Substitutions in a minibinder against an RNA-binding S4 domain-containing protein

The target is an RNA-binding S4 domain-containing protein from Mesoaciditogaceae, possibly a single domain of it.

Target sequence: MRLDKFLKISGIIRRRTVSQEVIELGGVTKDGRTLKPSYEVKVGDLLTVRMKNETVQIKITAIPLGNVRGSYFEIVSQKANGGELD

Starting binder sequence: SEKEELEDLLDEFDEEYPDPEETIADALADMVEENEMSESTIREMLKELRKVIKEGRKKGLSKKEIRRRMMRIAYDHMSDKMLARIRRNANQ

In silico complex, binder last:
Amino acid sequence: MRLDKFLKISGIIRRRTVSQEVIELGGVTKDGRTLKPSYEVKVGDLLTVRMKNETVQIKITAIPLGNVRGSYFEIVSQKANGGELD
Amino acid sequence: SEKEELEDLLDEFDEEYPDPEETIADALADMVEENEMSESTIREMLKELRKVIKEGRKKGLSKKEIRRRMMRIAYDHMSDKMLARIRRNANQ
């Protein structure tokens, strides 16, 4: 499943167009690398979501089938973005 | 309204730099709707957007770079709700 669709189906972002823009801005990384909207999400992926004041790492626990609502990730860590950056 | 002022600003930017595949008006409007931004949030964002456009023009930045900075501002204003959605939808 494409990353942009995954963010929508998992409920992180409601609109696919917004999901694509967030990814293009570098808001989602894996191993320090920015991802493309077309990135194929895999179970066990550790994705870092960087927001203004918080950075959250999520682990993908399942790939959605047929656009079914459900739980598809868990939070592994959450960190406030440091004062050096703010 | 602040929403109407935002729409006018974004339409003016897209008219100055016509690129139907790289428009900002629709993309940024989708982010406003995504986050259900209040009039006060839109007012703060308008101030930041006007500053980025003015400084970008002064520095001679490309449309693509100014657009990217404008989209960053919008993303920053949606961050709290995005975090809330991550927490709500995560496995316990």
């Amino acid at each position: 499943m494409r990353l942009d669709k995954f963010l929508k189906i998992s409920g992180i972002i409601r609109r696919r167009t917004v999901s694509q823009e967030v990814i293009e801005l570098g808001g989602v990384t894996k191993d320090g690398r920015t991802l493309k909207p077309s990135y194929e999400v895999k179970v066990g992926d550790l994705l870092t979501v960087r927001m203004k004041n918080e950075t959250v790492q999520i682990k993908i626990t399942a790939i959605p089938l047929g656009n079914v609502r459900g739980s598809y990730f868990e939070i592994v860590s959450q960190k406030a973005n440091g004062g050096e950056l703010d | 309204s602040e929403k109407e002022e935002l729409e006018d600003l974004l339409d003016e930017f897209d008219e100055e730099y016509p690129d139907p595949e790289e428009t900002i008006a629709d993309a940024l409007a989708d982010m406003v709707e995504e986050n259900e931004m209040s009039e006060s949030t839109i007012r703060e964002m308008l101030k930041e957007l006007r500053k980025v456009i003015k400084e970008g023009r002064k520095k001679g930045l490309s449309k693509k770079e100014i657009r990217r900075r404008m989209m960053r501002i919008a993303y920053d204003h949606m961050s709290d709700k995005m975090l809330a959605r991550i927490r709500r939808n995560a496995n316990q």

All structures and binding outcomes here are computational predictions, and none comes from an assay.

1. K54R exchanges one basic residue for another in binder helix 3, where K54 has no steady contact with the target. The design is predicted to bind about as tightly as its parent, the starting sequence, which is retained. R54 makes no steady contact either, so the exchange probably goes unnoticed at the interface.

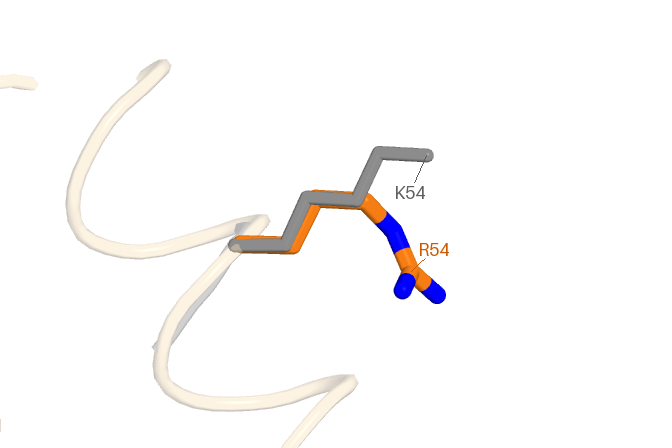
K54R, with the old side chain in gray and the new in orange; target residues, blue in the close-ups, are too distant to appear here. Each close-up shows one of several predicted models, with close polar atoms joined by dashes; only those that persist from model to model count as bonds in the text.

2. E21G/A27V alters a binder loop residue with no steady target contact and a helix 2 alanine that rests against target E21. The modelled interface is about as stable as before, and the parent stays. G21 remains disengaged and V27 keeps the alanine's contact, suggesting room for a slightly larger side chain. Binder E34 loses its packing on target I13, and binder R85 on target R14, at no evident net cost.

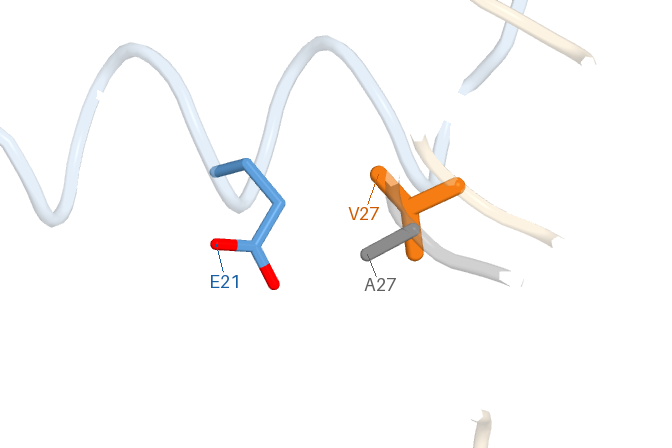
A27V beside target E21.

3. M71K/N89D changes two residues of binder helix 4. M71 packs against target E21 and L25, while N89 hydrogen-bonds to the backbone of target G11 and lies against G11 and F73. Predicted affinity falls sharply, and the design is discarded. It cannot be placed reliably on the target, so its contacts are unknown. A lysine charge may suit L25 poorly, and aspartate lacks asparagine's hydrogen-bond donor, but the two effects cannot be separated.

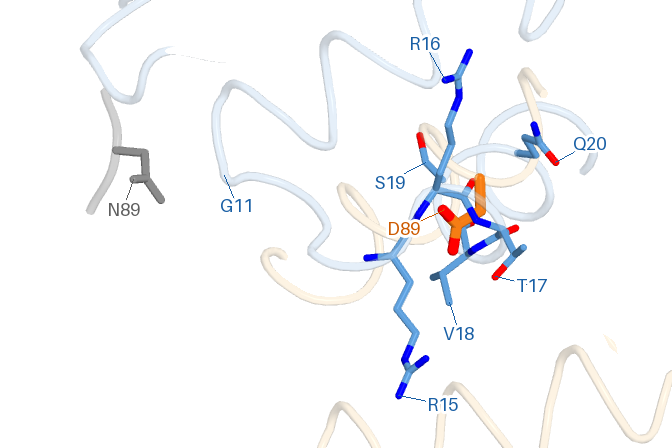
N89D, with the variant laid onto the earlier design's pose, shown with target G11 and R15 through Q20.

4. D11K reverses a charge in binder helix 1, at a position without steady target contact. The design is predicted to bind more tightly and becomes the parent. K11 also stays clear of the target, so direct contacts do not explain the gain. One possibility is that a lysine eases repulsion within this very acidic helix.

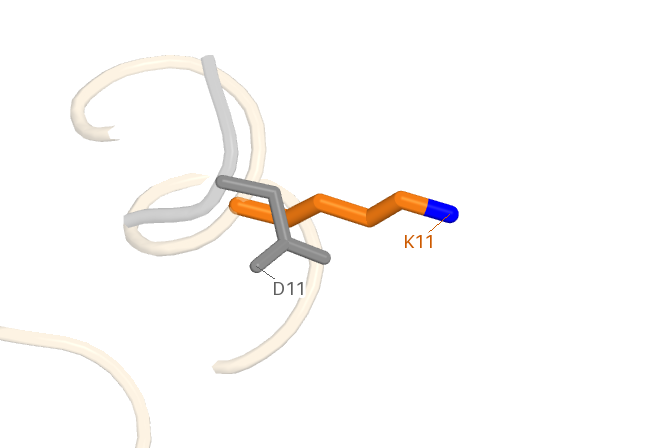
D11K, with no target residue near enough to be drawn.

5. M82R replaces a helix 4 methionine that packs against the nonpolar target residues I12, I13 and M51. The computed interface is much less stable, and the substitution is dropped. R82 still reaches I13 and M51 but leaves I12, and binder D76, M78 and S79 lose their packing on target K52, V18 and M51, respectively. Binder Y75 gains target G27, while binder R72 comes close to the like-charged target R50. The likely cause is a charged group forced into a hydrophobic patch, unsettling the neighboring contacts.

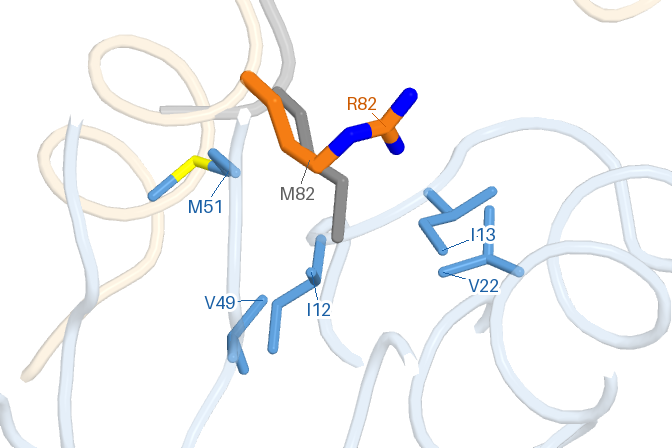
M82R among target I12, I13, V22, V49 and M51.

6. D76N/A90E alters a helix 4 aspartate lying against target K52 and an alanine in the binder's terminal loop that touches target F73 and I75. Predicted affinity is maintained, and the parent is unchanged. N76 still packs on K52, which suggests that this contact needs no negative charge. E90 trades F73 for target E74 and keeps I75, adding a hydrogen bond to its backbone, with no apparent net benefit from the pair.

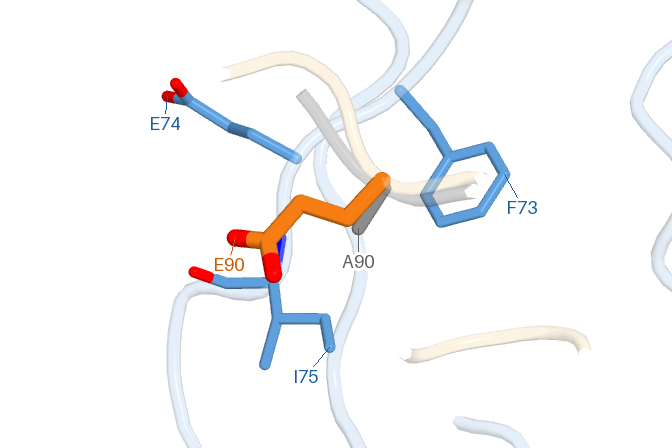
A90E beside target F73, E74 and I75.

7. D30G/L83Q removes a helix 2 side chain that packs and forms a salt bridge with target R15, and replaces a helix 4 leucine resting on target M51 and E54. The design is predicted to bind more loosely and is set aside. G30 only grazes target R15 and V18. Q83 keeps the leucine's partners and hydrogen-bonds to E54, but binder S79 no longer packs on target K52. The lost salt bridge, glycine's low helix propensity and a polar group beside M51 could each contribute.

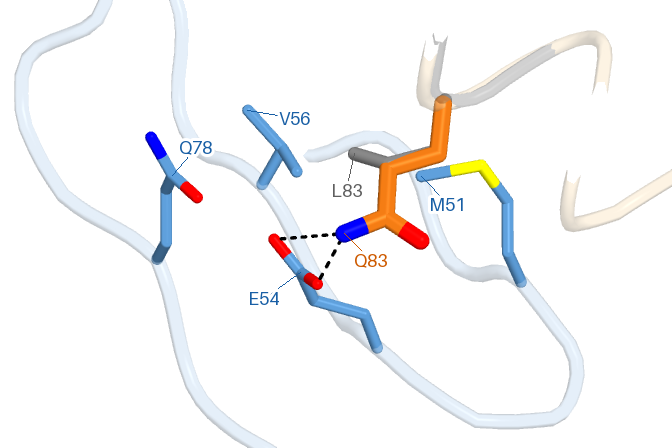
L83Q with target M51, E54, V56 and Q78.

8. R68D/L83I changes two helix 4 residues: R68, which packs on target L25, and L83, again resting on target M51 and E54. The modelled interface is less stable, so the parent is kept. D68 hardly reaches L25, and I83 holds M51 but shifts from E54 to target V56. Binder R87 gains a salt bridge with E54, while binder S79 loses packing on target M51 and K52, and binder I86 on target V49. The short aspartate may leave L25 uncovered, or the branched isoleucine may disturb its neighbors' fit.

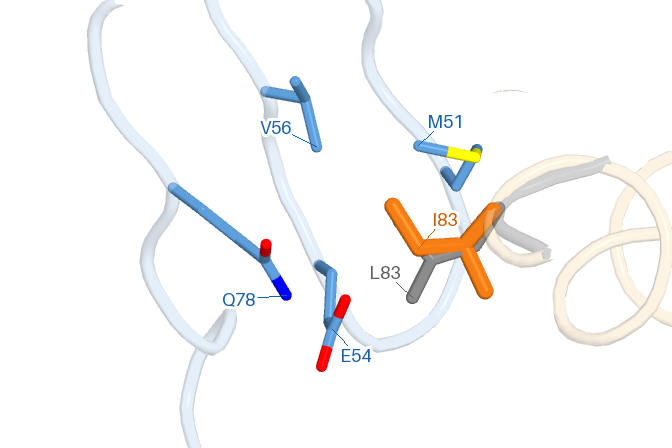
L83I with target M51, E54, V56 and Q78.

9. M82L puts leucine in place of the helix 4 methionine that contacts target I12, I13 and M51. Computed affinity is essentially unchanged, and the parent keeps its methionine. L82 packs against the same residues. Together with the arginine result, this suggests that the patch needs a nonpolar side chain of about this size, though not methionine in particular.

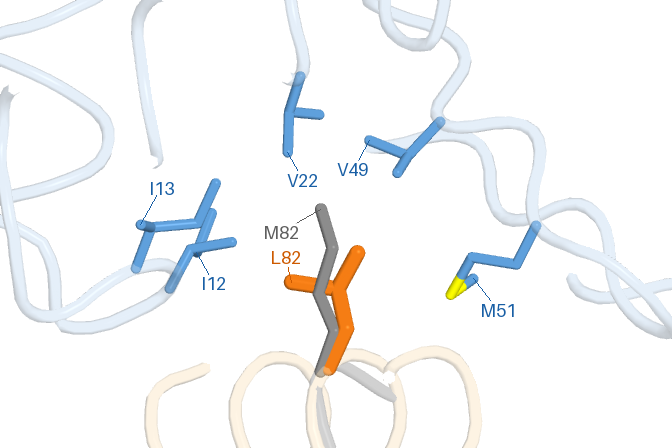
M82L among target I12, I13, V22, V49 and M51.

10. D76N/S79G alters two helix 4 residues facing the same target loop. D76 packs on target K52, and S79 packs on target M51 and K52 and hydrogen-bonds to the K52 backbone. Predicted binding matches that of the parent, which stays. N76 retains its contact, whereas G79 merely brushes M51. Binder E34 and R72 lose hydrogen bonds involving the backbone at target R14 and L25, respectively. A salt bridge from binder E36 to R14 and packing of binder Y75 on target G27 appear and may compensate.

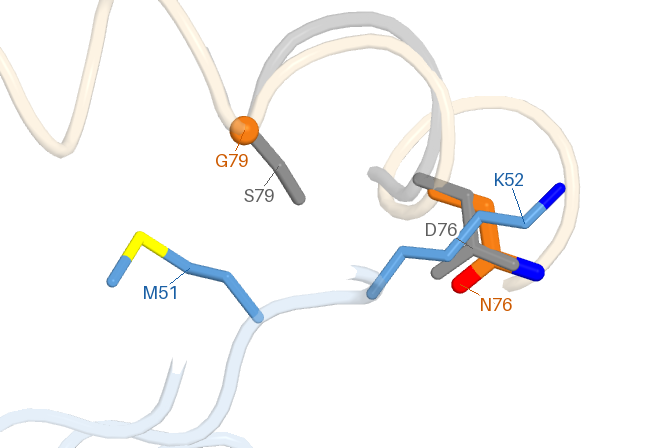
S79G and D76N beside target M51 and K52.

11. E33M/R85N replaces a helix 2 glutamate with no steady target contact in the parent, and a helix 4 arginine that packs on target I12 and R14, close to the latter's positive charge. The predicted interface is about as stable as before, and neither substitution is kept. M33 only skims target R14 and R15. N85 packs on I12 and hydrogen-bonds to its backbone, and binder N89 gains target S10. Relief of the repulsion may be offset by the lost packing on R14.

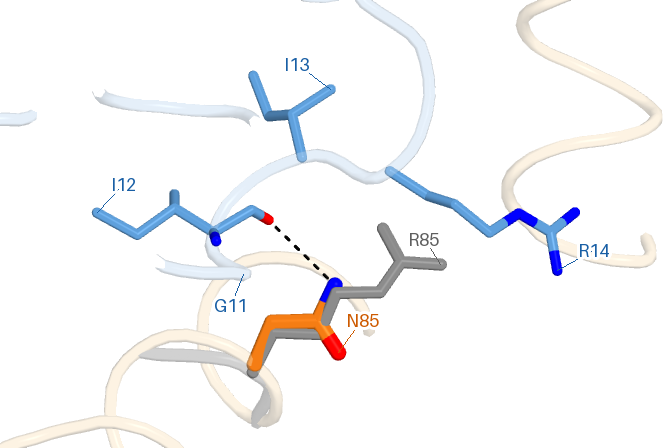
R85N beside target G11, I12, I13 and R14.

12. R67D reverses the charge of a helix 4 arginine that forms a salt bridge with target E21. Predicted affinity drops steeply, and the parent is retained. D67 has no steady target contact. Farther away, binder E34 loses a backbone hydrogen bond to target R14, and binder N91 gains one to target S71. As the only substitution here, R67D accounts for the decline, probably by removing the salt bridge and bringing a negative charge toward E21.

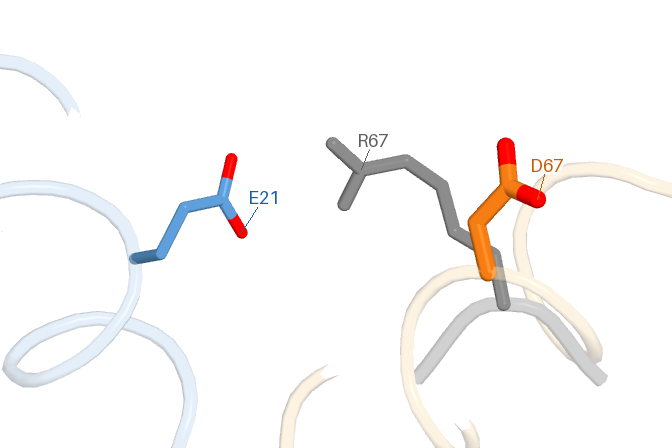
R67D and target E21.

13. N35S/D76N combines a change in helix 2, where N35 has no steady target contact, with replacement of the helix 4 aspartate that packs on target K52. The design is predicted to bind more tightly and becomes the parent, now carrying D11K/N35S/D76N. S35 makes no steady contact, and N76 stays against K52. Binder E36 gains a salt bridge with target R14, while binder D30 stops packing on target R15. Both D76N and that salt bridge have appeared earlier without a net gain, and N35S is untested alone, so the source of the improvement is unresolved.

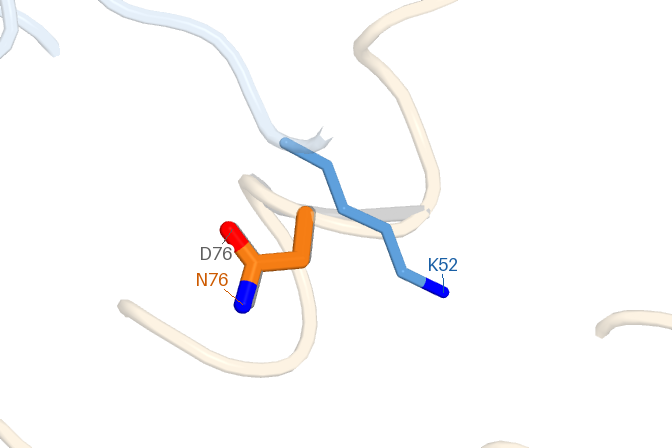
D76N beside target K52.

14. D26E/M82L lengthens a helix 2 acid that has no steady target contact and again replaces the methionine lying on target I12, I13 and M51. The modelled interface is about as stable as the parent's, and the pair is not adopted. E26 remains disengaged, and L82 reproduces the methionine's contacts, again consistent with a need for nonpolar bulk. Binder A27 gains packing on target E21, while binder M78 loses target V22.

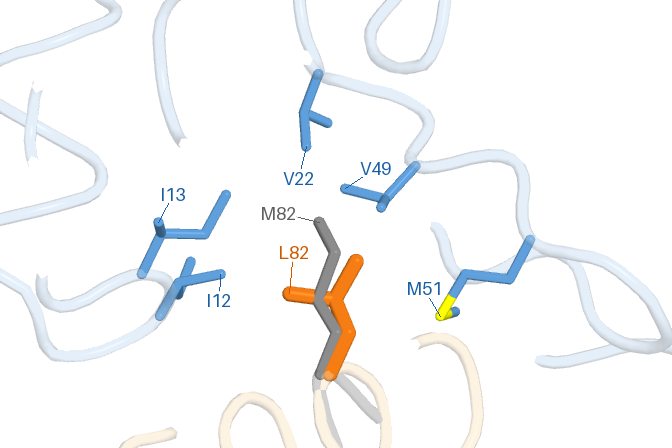
M82L in this design, with target I12, I13, V22, V49 and M51.

15. R72K replaces a helix 4 arginine that hydrogen-bonds to the backbone of target L25. Predicted affinity holds level, and the parent stays. K72 gives up that bond and packs instead on target L85, near the end of the target chain. The hydrogen bond therefore seems dispensable, or else is balanced by the new contact.

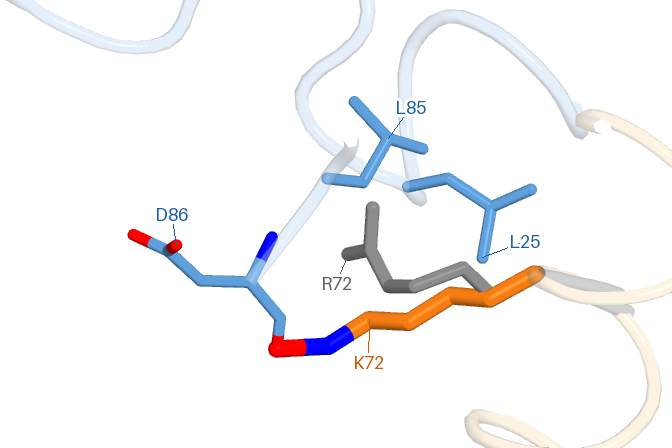
R72K with target L25, L85 and D86.

16. R67N/M78V shortens two helix 4 side chains: the arginine paired with target E21 and a methionine packed against target V18 and V22. The design is predicted to bind more loosely and is not kept. N67 makes no steady contact, and V78 scarcely reaches either valine. Binder E33, M82 and R85 gain packing on target R15, V22 and G11, respectively, while binder N89 loses its packing on G11. The decline is consistent with loss of the salt bridge, as in R67D, although thinner packing at position 78 may share responsibility.

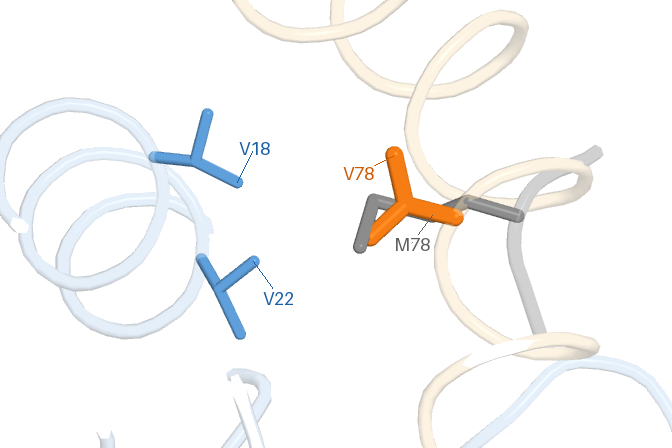
M78V beside target V18 and V22.

The best design overall is design 13, which carries D11K/N35S/D76N. It is predicted to bind far better than the starting binder, and its interface is modelled with confidence.

Final binder sequence: SEKEELEDLLKEFDEEYPDPEETIADALADMVEESEMSESTIREMLKELRKVIKEGRKKGLSKKEIRRRMMRIAYNHMSDKMLARIRRNANQ

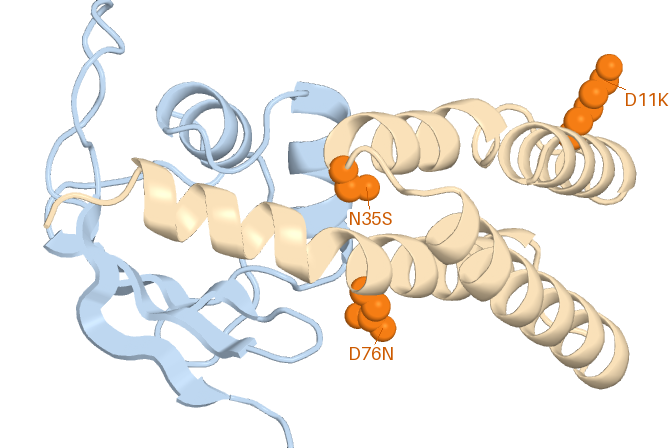
The final complex, with the target in pale blue, the binder in pale orange and side chains that differ from the start as orange spheres.

The predictions favor a binder that lays a helix, here helix 4, along the target's nonpolar surface. Position 82 needs a hydrophobic side chain against target I12, I13 and M51, with methionine and leucine serving equally. Binder I86 extends this packing to target V49, F73 and I75, Y75 covers target V22 and L25, and M31 meets target V18. In helix 2, binder E34 hydrogen-bonds to the backbone of target R14 and R15. These four residues are untested, so their roles are inferred from the structure.

The clearest polar preference is arginine at binder position 67, opposite target E21. More tentatively, because they are changed only in pairs, the predictions favor keeping binder M71 and the long R68 against target L25, M78 on target V18 and V22, L83 on target M51, N89 at the target G11 backbone, and D30 near target T17 and R15. Binder positions 27, 33, 72, 76, 79, 85 and 90 tolerate the changes tried.

The substitutions most clearly to avoid are arginine in the hydrophobic patch, an acid facing target E21, and the M71K/N89D pair. An added hydrogen bond does not by itself raise predicted affinity, whereas a change away from the interface, such as D11K, can.